# Side-chain substitutions in a minibinder against an alphaproteobacterial response regulator

The target was a response regulator from Alphaproteobacteria, possibly a single domain of the protein, and the binder was a 67-residue miniprotein.

Target sequence: MNILHLRNRRILVVEDDYLIAEDLRHDLEQAGAIVVGPVPSVDKALRLLDANPAIDAAVLDVNLNGERSFPVAERLEAKAIPFLFATGYDLEDIQAQWRHVPVVTKPLQIALVARLLEQGRPA

Starting binder sequence: MKKFKSLEEAEKELIKLAKKAYEEGNFYSGTSPLAKKVFKLFRQAKKQFGVEKWFRLFKKLSKIFKR

The site on the target comprised a helical stretch (Tyr18, Leu19, Ile20, Glu22, Asp23, His26 and Asp27), the preceding loop residues Asp16 and Asp17, and a second loop running from Lys106 to Gln109. It thus offered exposed hydrophobic side chains among carboxylates. The binder faced it with a loop and with helices 2 and 3.

All structures and outcomes described here come from computation, and no affinity was measured. Each round was compared with the parent, the best design up to that point.

## F27Q/K46R

For the F27Q/K46R variant, predicted affinity fell relative to the parent, and no reliable pose was obtained. The binder's loop residue Phe27 had rested against target Tyr18, while Lys46 in helix 2 had paired with target Asp23 and Asp27. Glutamine removes an aromatic face and arginine reshapes the positive charge, but their effects could not be separated.

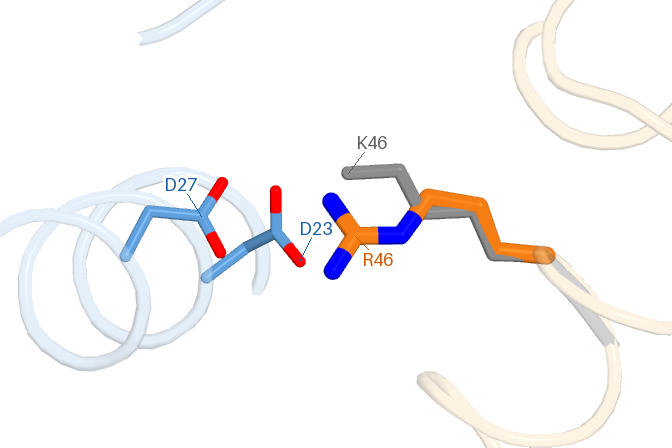
K46R near target Asp23 and Asp27, with the variant laid onto the parent's pose; in the close-ups the old side chain is gray, the new one orange and target residues blue. Dashes in these pictures mark polar contacts in a single prediction; the text follows the consensus of the predictions, so the two can differ.

## R43Y/K46E/V51I/F58W

With R43Y/K46E/V51I/F58W, modelled binding worsened, and the binder could not be placed with confidence. Its Arg43 and Lys46 had formed salt bridges with target Asp23 and Asp27, so a glutamate here may have been repelled. Bulk was also added in helix 3, where Val51 had met target Pro107 and Phe58 had met Asp17 and Ile20.

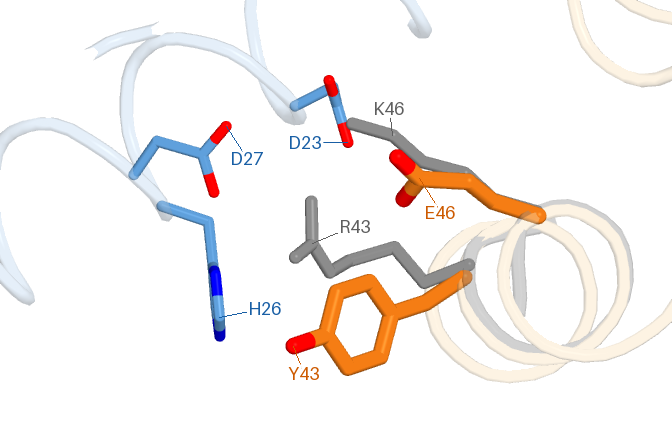
R43Y and K46E, laid onto the parent's pose, with target Asp23, His26 and Asp27.

## F39L/F42K/F58Y/L61I

The F39L/F42K/F58Y/L61I variant was predicted to bind more loosely than the parent, and its placement was uncertain. In helix 2 of the binder, Phe39 had covered target Glu22, Asp23 and His26, while Phe42 shared target Leu19 with Leu61 of helix 3. A charged lysine seems a poor partner for that leucine, although any of the substitutions, including the hydroxyl added at 58, could have contributed.

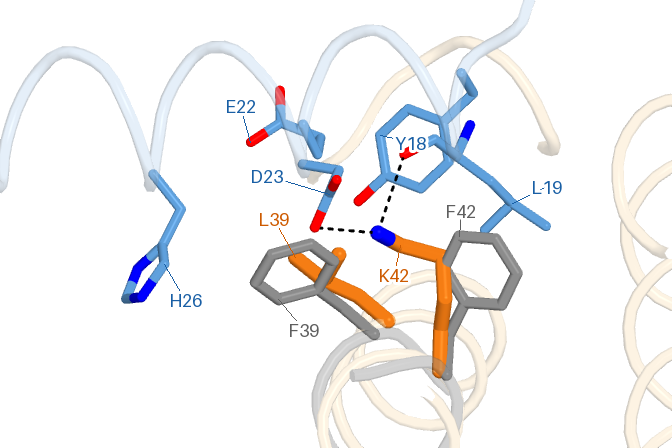
F39L and F42K with target Tyr18, Leu19, Glu22, Asp23 and His26.

## R43Q/F65M

Under R43Q/F65M, predicted affinity stayed about level, and the parent was retained. Binder Gln43 only grazed target Asp23 and His26, without the arginine's salt bridges, and Met65 in helix 3 did not maintain the phenylalanine's contact with target Leu19. These losses suggested that neither original side chain was essential in this background.

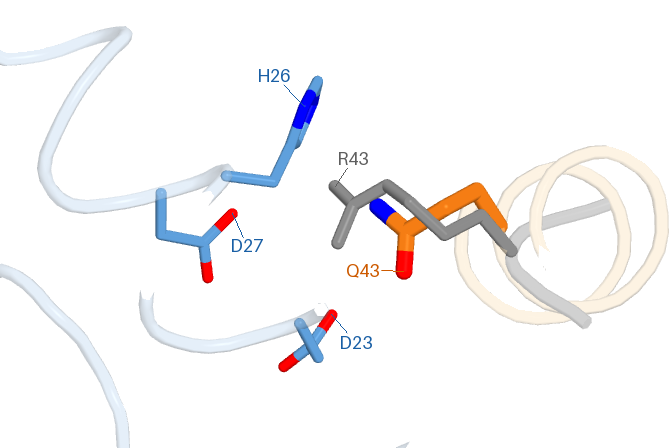
R43Q with target Asp23, His26 and Asp27.

## Y28N/W54Q

Modelled binding improved greatly with Y28N/W54Q, which became the parent. In helix 3 of the binder, Trp54 had lain against target Ile20 and Asp23, whereas Gln54 hydrogen-bonded to Asp23. An amide plausibly suits that carboxylate better than a bulky ring does. In the loop, Asn28 kept only a trace of the tyrosine's contact with target Tyr18.

Neighbouring contacts also shifted. Binder Phe39 reached Tyr18, Phe42 reached Asp23, and Arg43 bonded to the Asp23 backbone, while Leu61 left Leu19. Removing large rings may have let helix 2 settle more favourably, but neither substitution was tested alone.

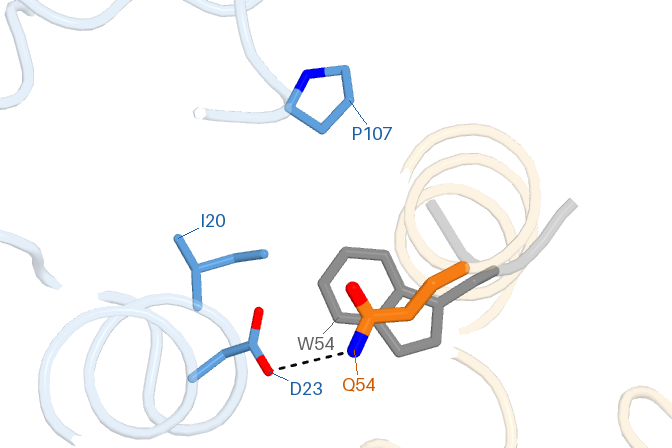
W54Q with target Ile20, Asp23 and Pro107.

## F39K/Q54R

The F39K/Q54R variant was predicted to bind far more loosely, and it yielded no dependable pose. Binder Phe39 had spanned target Tyr18, Leu19, Glu22 and Asp23, and Gln54 had bonded to Asp23. Positive charges might seem suited to these acids, but they apparently could not replace the ring's packing and the shorter amide's fit.

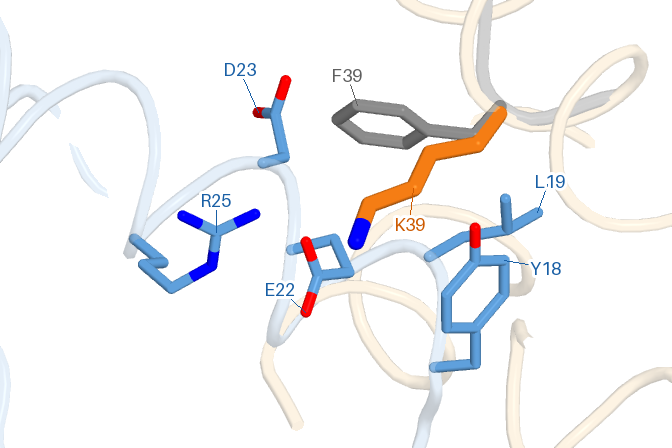
F39K, laid onto the parent's pose, with target Tyr18, Leu19, Glu22, Asp23 and Arg25.

## F55W

For F55W, predicted affinity rose, and the substitution was carried forward. The tryptophan, in helix 3 of the binder, lay against the same target residues as the phenylalanine: Ile20, Lys106 and Pro107. Its broader ring probably covered this surface between helix and loop more fully. Binder Asn28 also gained a hydrogen bond to the backbone of target Tyr18.

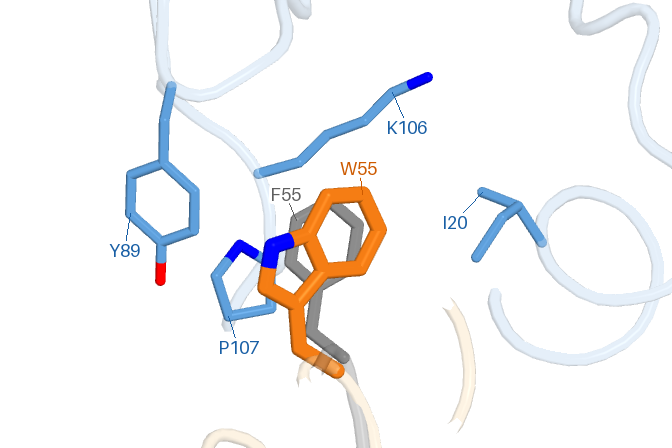
F55W with target Ile20, Tyr89, Lys106 and Pro107.

## F27Y/F39M

With F27Y/F39M, modelled binding worsened. Binder Phe27 had packed against target Tyr18 and Leu19, which Tyr27 merely brushed. Met39 preserved most of the phenylalanine's contacts but lost target His26, and the bond from Asn28 to the Tyr18 backbone disappeared. Even these conservative substitutions appeared, together, to loosen the fit around Tyr18.

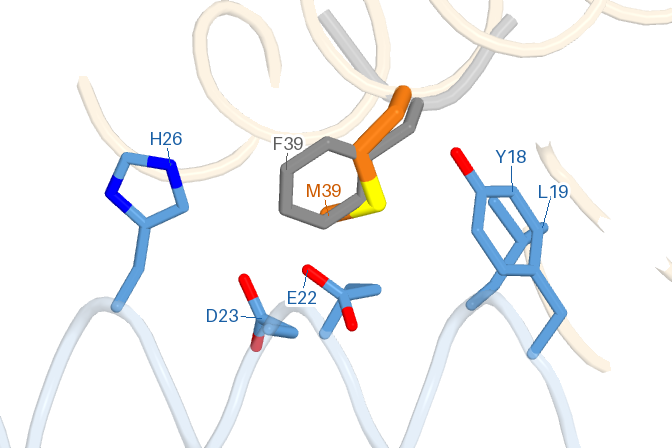
F39M with target Tyr18, Leu19, Glu22, Asp23 and His26.

## A35Y/F39P

The A35Y/F39P variant was expected to bind much more loosely than the parent. In helix 2 of the binder, Tyr35 packed against target Tyr18, which alanine had hardly reached, and its backbone formed a hydrogen bond to that residue. Pro39, however, kept only Tyr18 and Leu19, giving up Glu22, Asp23 and His26. Binder Phe42 lost contact with Asp23, and Asn28 and Arg43 lost their bonds to the target backbone. Proline lacks an amide hydrogen and may have distorted the helix.

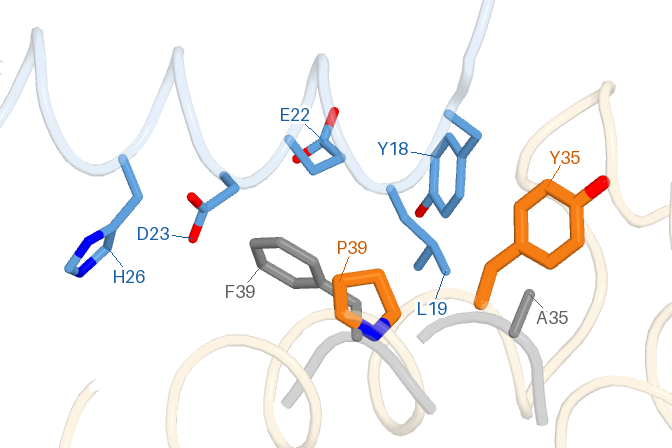
F39P and A35Y with target Tyr18, Leu19, Glu22, Asp23 and His26.

## F42Q/E52R

For F42Q/E52R, predicted affinity fell sharply, and no convincing pose remained. Binder Phe42 had packed against target Leu19 and Asp23, whereas Glu52 in helix 3 lay at the margin, near target Pro107 and Gln109. Loss of the ring was therefore the likelier cause, though it was not isolated.

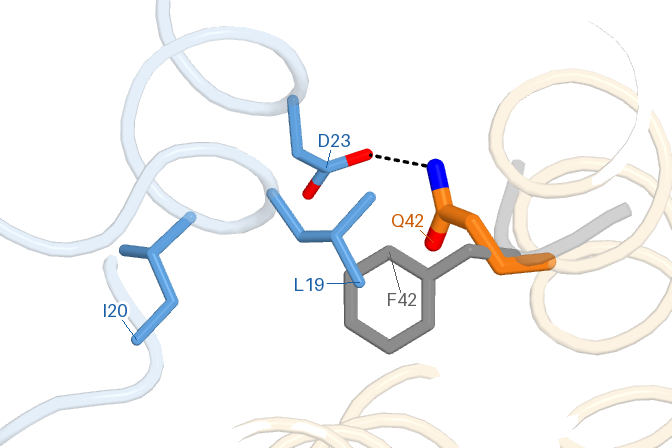
F42Q with target Leu19, Ile20 and Asp23.

## R43M

Modelled binding worsened with R43M alone. The binder's methionine still lay against target Asp23 and His26, but could supply neither the salt bridges to Asp23 and Asp27 nor the bond to the Asp23 backbone. Binder Phe42 also withdrew from Asp23. Because R43Q had been tolerated alongside F65M in an earlier parent, the value of the arginine seemed to depend on context.

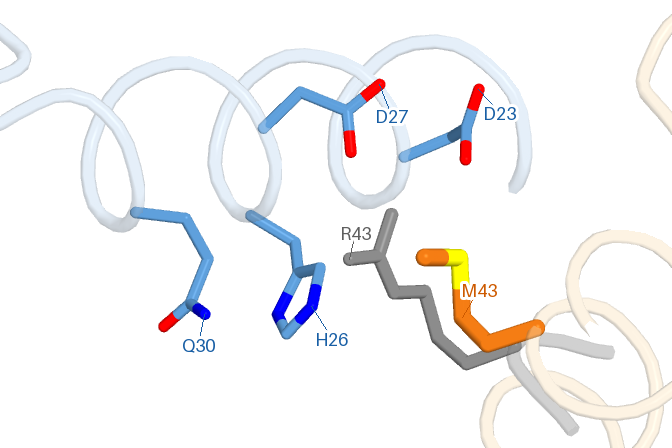
R43M with target Asp23, His26, Asp27 and Gln30.

## N28D/G30A/F39A/R43K

The N28D/G30A/F39A/R43K variant was predicted to bind far more loosely and could not be positioned reliably. Binder Asn28 had bonded to the backbone of target Asp16 and Tyr18, and aspartate lacks its side-chain hydrogen-bond donor. Alanine removed the broad ring at 39 and added a methyl group at loop position 30, near Tyr18, while lysine preserved the charge at 43 but not its shape. No single cause could be assigned.

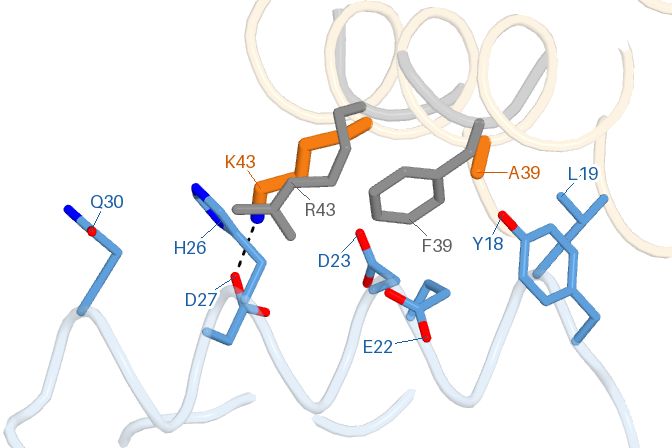
R43K and F39A with target Tyr18, Leu19, Glu22, Asp23, His26, Asp27 and Gln30.

## F58L

With F58L, predicted affinity declined. Binder Phe58 had covered target Asp17, Leu19 and Ile20, whereas leucine reached only the latter pair. Hydrogen bonds from binder Asn28 to the Tyr18 backbone, Arg43 to the Asp23 backbone and Gln54 to Asp23 were lost as well, suggesting that the ring helped to seat the wider interface.

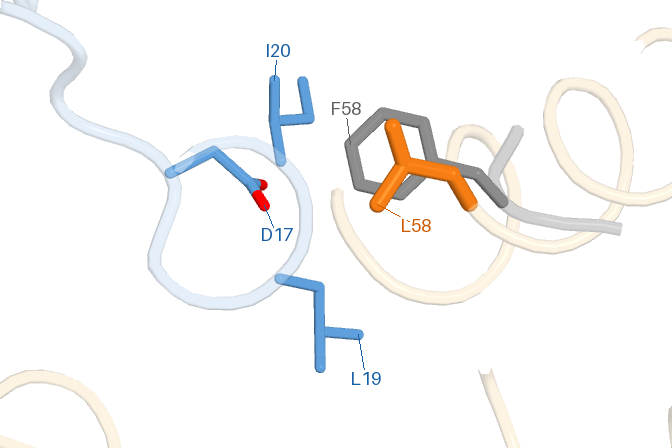
F58L with target Asp17, Leu19 and Ile20.

## W55I

Modelled binding weakened with W55I. The binder's isoleucine retained target Pro107 but lost Ile20 and Lys106, while binder Val51 left Pro107 and Phe58 left Leu19. Taken with F55W, this implied that position 55 needed a broad ring to span the target's helix and loop, and that hydrophobicity alone was insufficient.

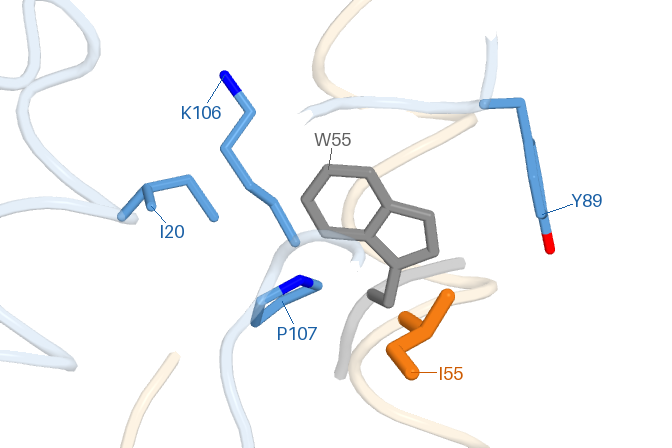
W55I with target Ile20, Tyr89, Lys106 and Pro107.

## V38I/F42Y/R43M/F65Y

The V38I/F42Y/R43M/F65Y variant was predicted to bind more tightly and became the parent. Binder Phe65 no longer had a consistent contact, but Tyr65 packed against target Asp17 and Leu19 and hydrogen-bonded to Asp17, as suits a ring bearing a hydroxyl. In helix 2, Ile38 kept the valine's contact with Leu19, and Tyr42 kept the phenylalanine's contacts with Leu19 and Asp23. Met43 again packed against Asp23 and His26 without salt bridges. Since R43M alone had been unfavourable, the other substitutions presumably compensated for it, though their individual shares remained unknown.

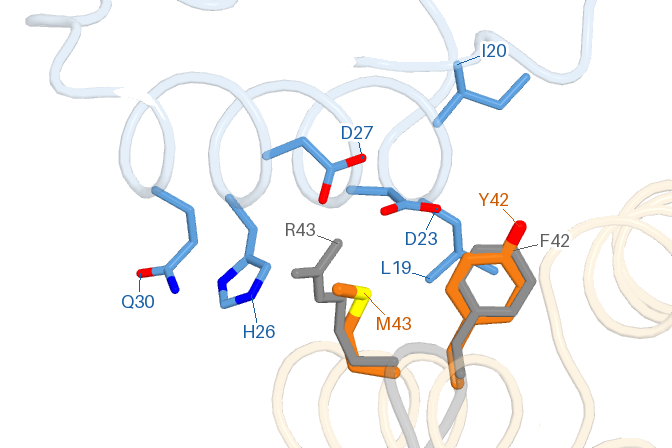
R43M and F42Y with target Leu19, Ile20, Asp23, His26, Asp27 and Gln30.

## V51Q/E52Q

For V51Q/E52Q, predicted affinity rose, and both substitutions were kept. Binder Gln51 preserved the valine's packing against target Pro107 and added a hydrogen bond to the backbone of Leu108. Gln52, like the glutamate before it, only skimmed Pro107 and Gln109. The new bond offered a plausible explanation, although removing a negative charge near an acidic site may also have helped.

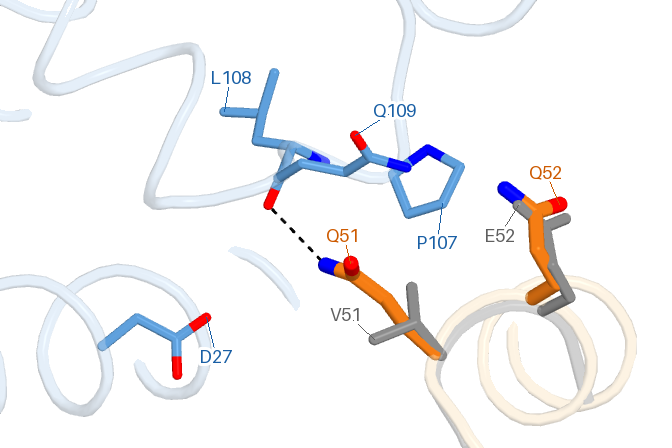
V51Q and E52Q with target Asp27, Pro107, Leu108 and Gln109.

## S62R

Modelled binding was essentially unchanged by S62R, which was not adopted. In helix 3 of the binder, Ser62 had made no lasting contact, whereas arginine formed a salt bridge with target Asp17. Binder Lys66, however, gave up its own packing and salt bridge with Asp17 and paired with Asp16. The rearrangement apparently brought no net benefit.

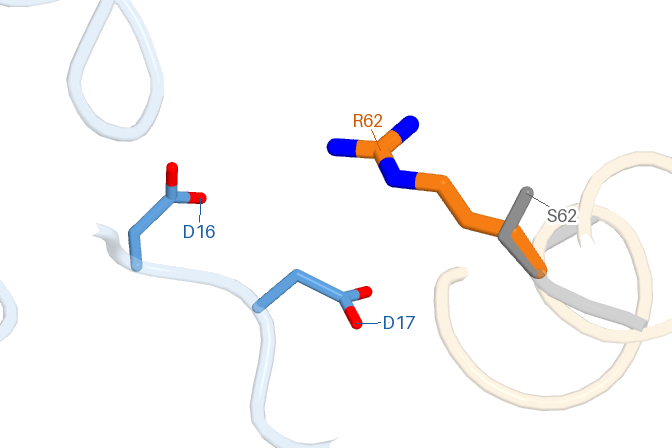
S62R with target Asp16 and Asp17.

## K40R/S62R

The K40R/S62R variant was predicted to bind about as tightly as the parent, which was retained. Neither lysine nor arginine at position 40, in helix 2 of the binder, engaged the target consistently. Arg62 again paired with target Asp17, and Lys66 again moved to Asp16.

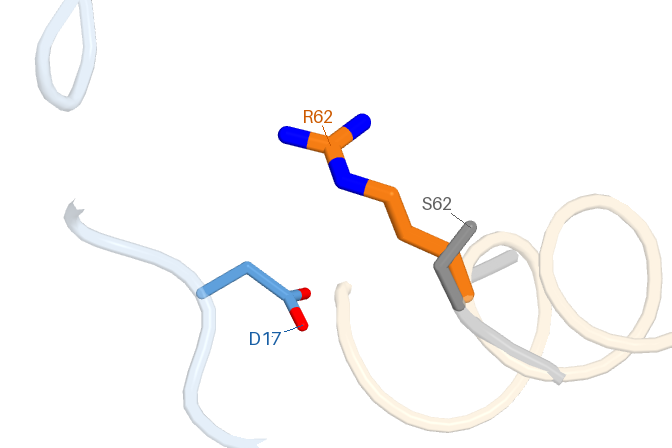
S62R with target Asp17.

## The resulting design and the preferences of the site

The best design was the one obtained with V51Q/E52Q, and it also carried Y28N/W54Q, F55W and V38I/F42Y/R43M/F65Y. Its interface was modelled with confidence, and its predicted binding was far better than that of the starting design.

Final binder sequence: MKKFKSLEEAEKELIKLAKKAYEEGNFNSGTSPLAKKIFKLYMQAKKQFGQQKQWRLFKKLSKIYKR

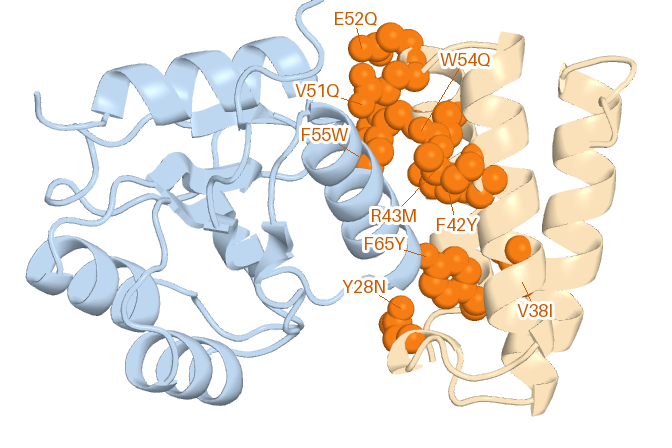
The whole final complex, with the target in pale blue, the binder in pale orange and side chains that differ from the start as orange spheres.

The predictions favoured aromatic cover over the target's Tyr18, Leu19 and Ile20, supplied by phenylalanine at binder positions 27, 39 and 58, phenylalanine or tyrosine at 42, and tryptophan at 55. The evidence was most direct at 55 and 58, where aliphatic replacements alone weakened modelled binding. Every variant altered at 39 fared worse, although each carried other substitutions.

Around these rings, the favoured designs placed neutral hydrogen-bonding side chains: Asn28 at the backbone of target Tyr18, Gln54 at Asp23, Gln51 at the Leu108 backbone and Tyr65 at Asp17. They kept binder Lys46 opposite Asp23 and Asp27, while methionine at 43 was favoured only in combination.

The predictions argued against small or charged residues in place of the rings at 39, 42, 55 and 58 and, less directly, against proline within helix 2 or an acid at 46. Despite the acidity of the site, added positive charge brought no predicted gain.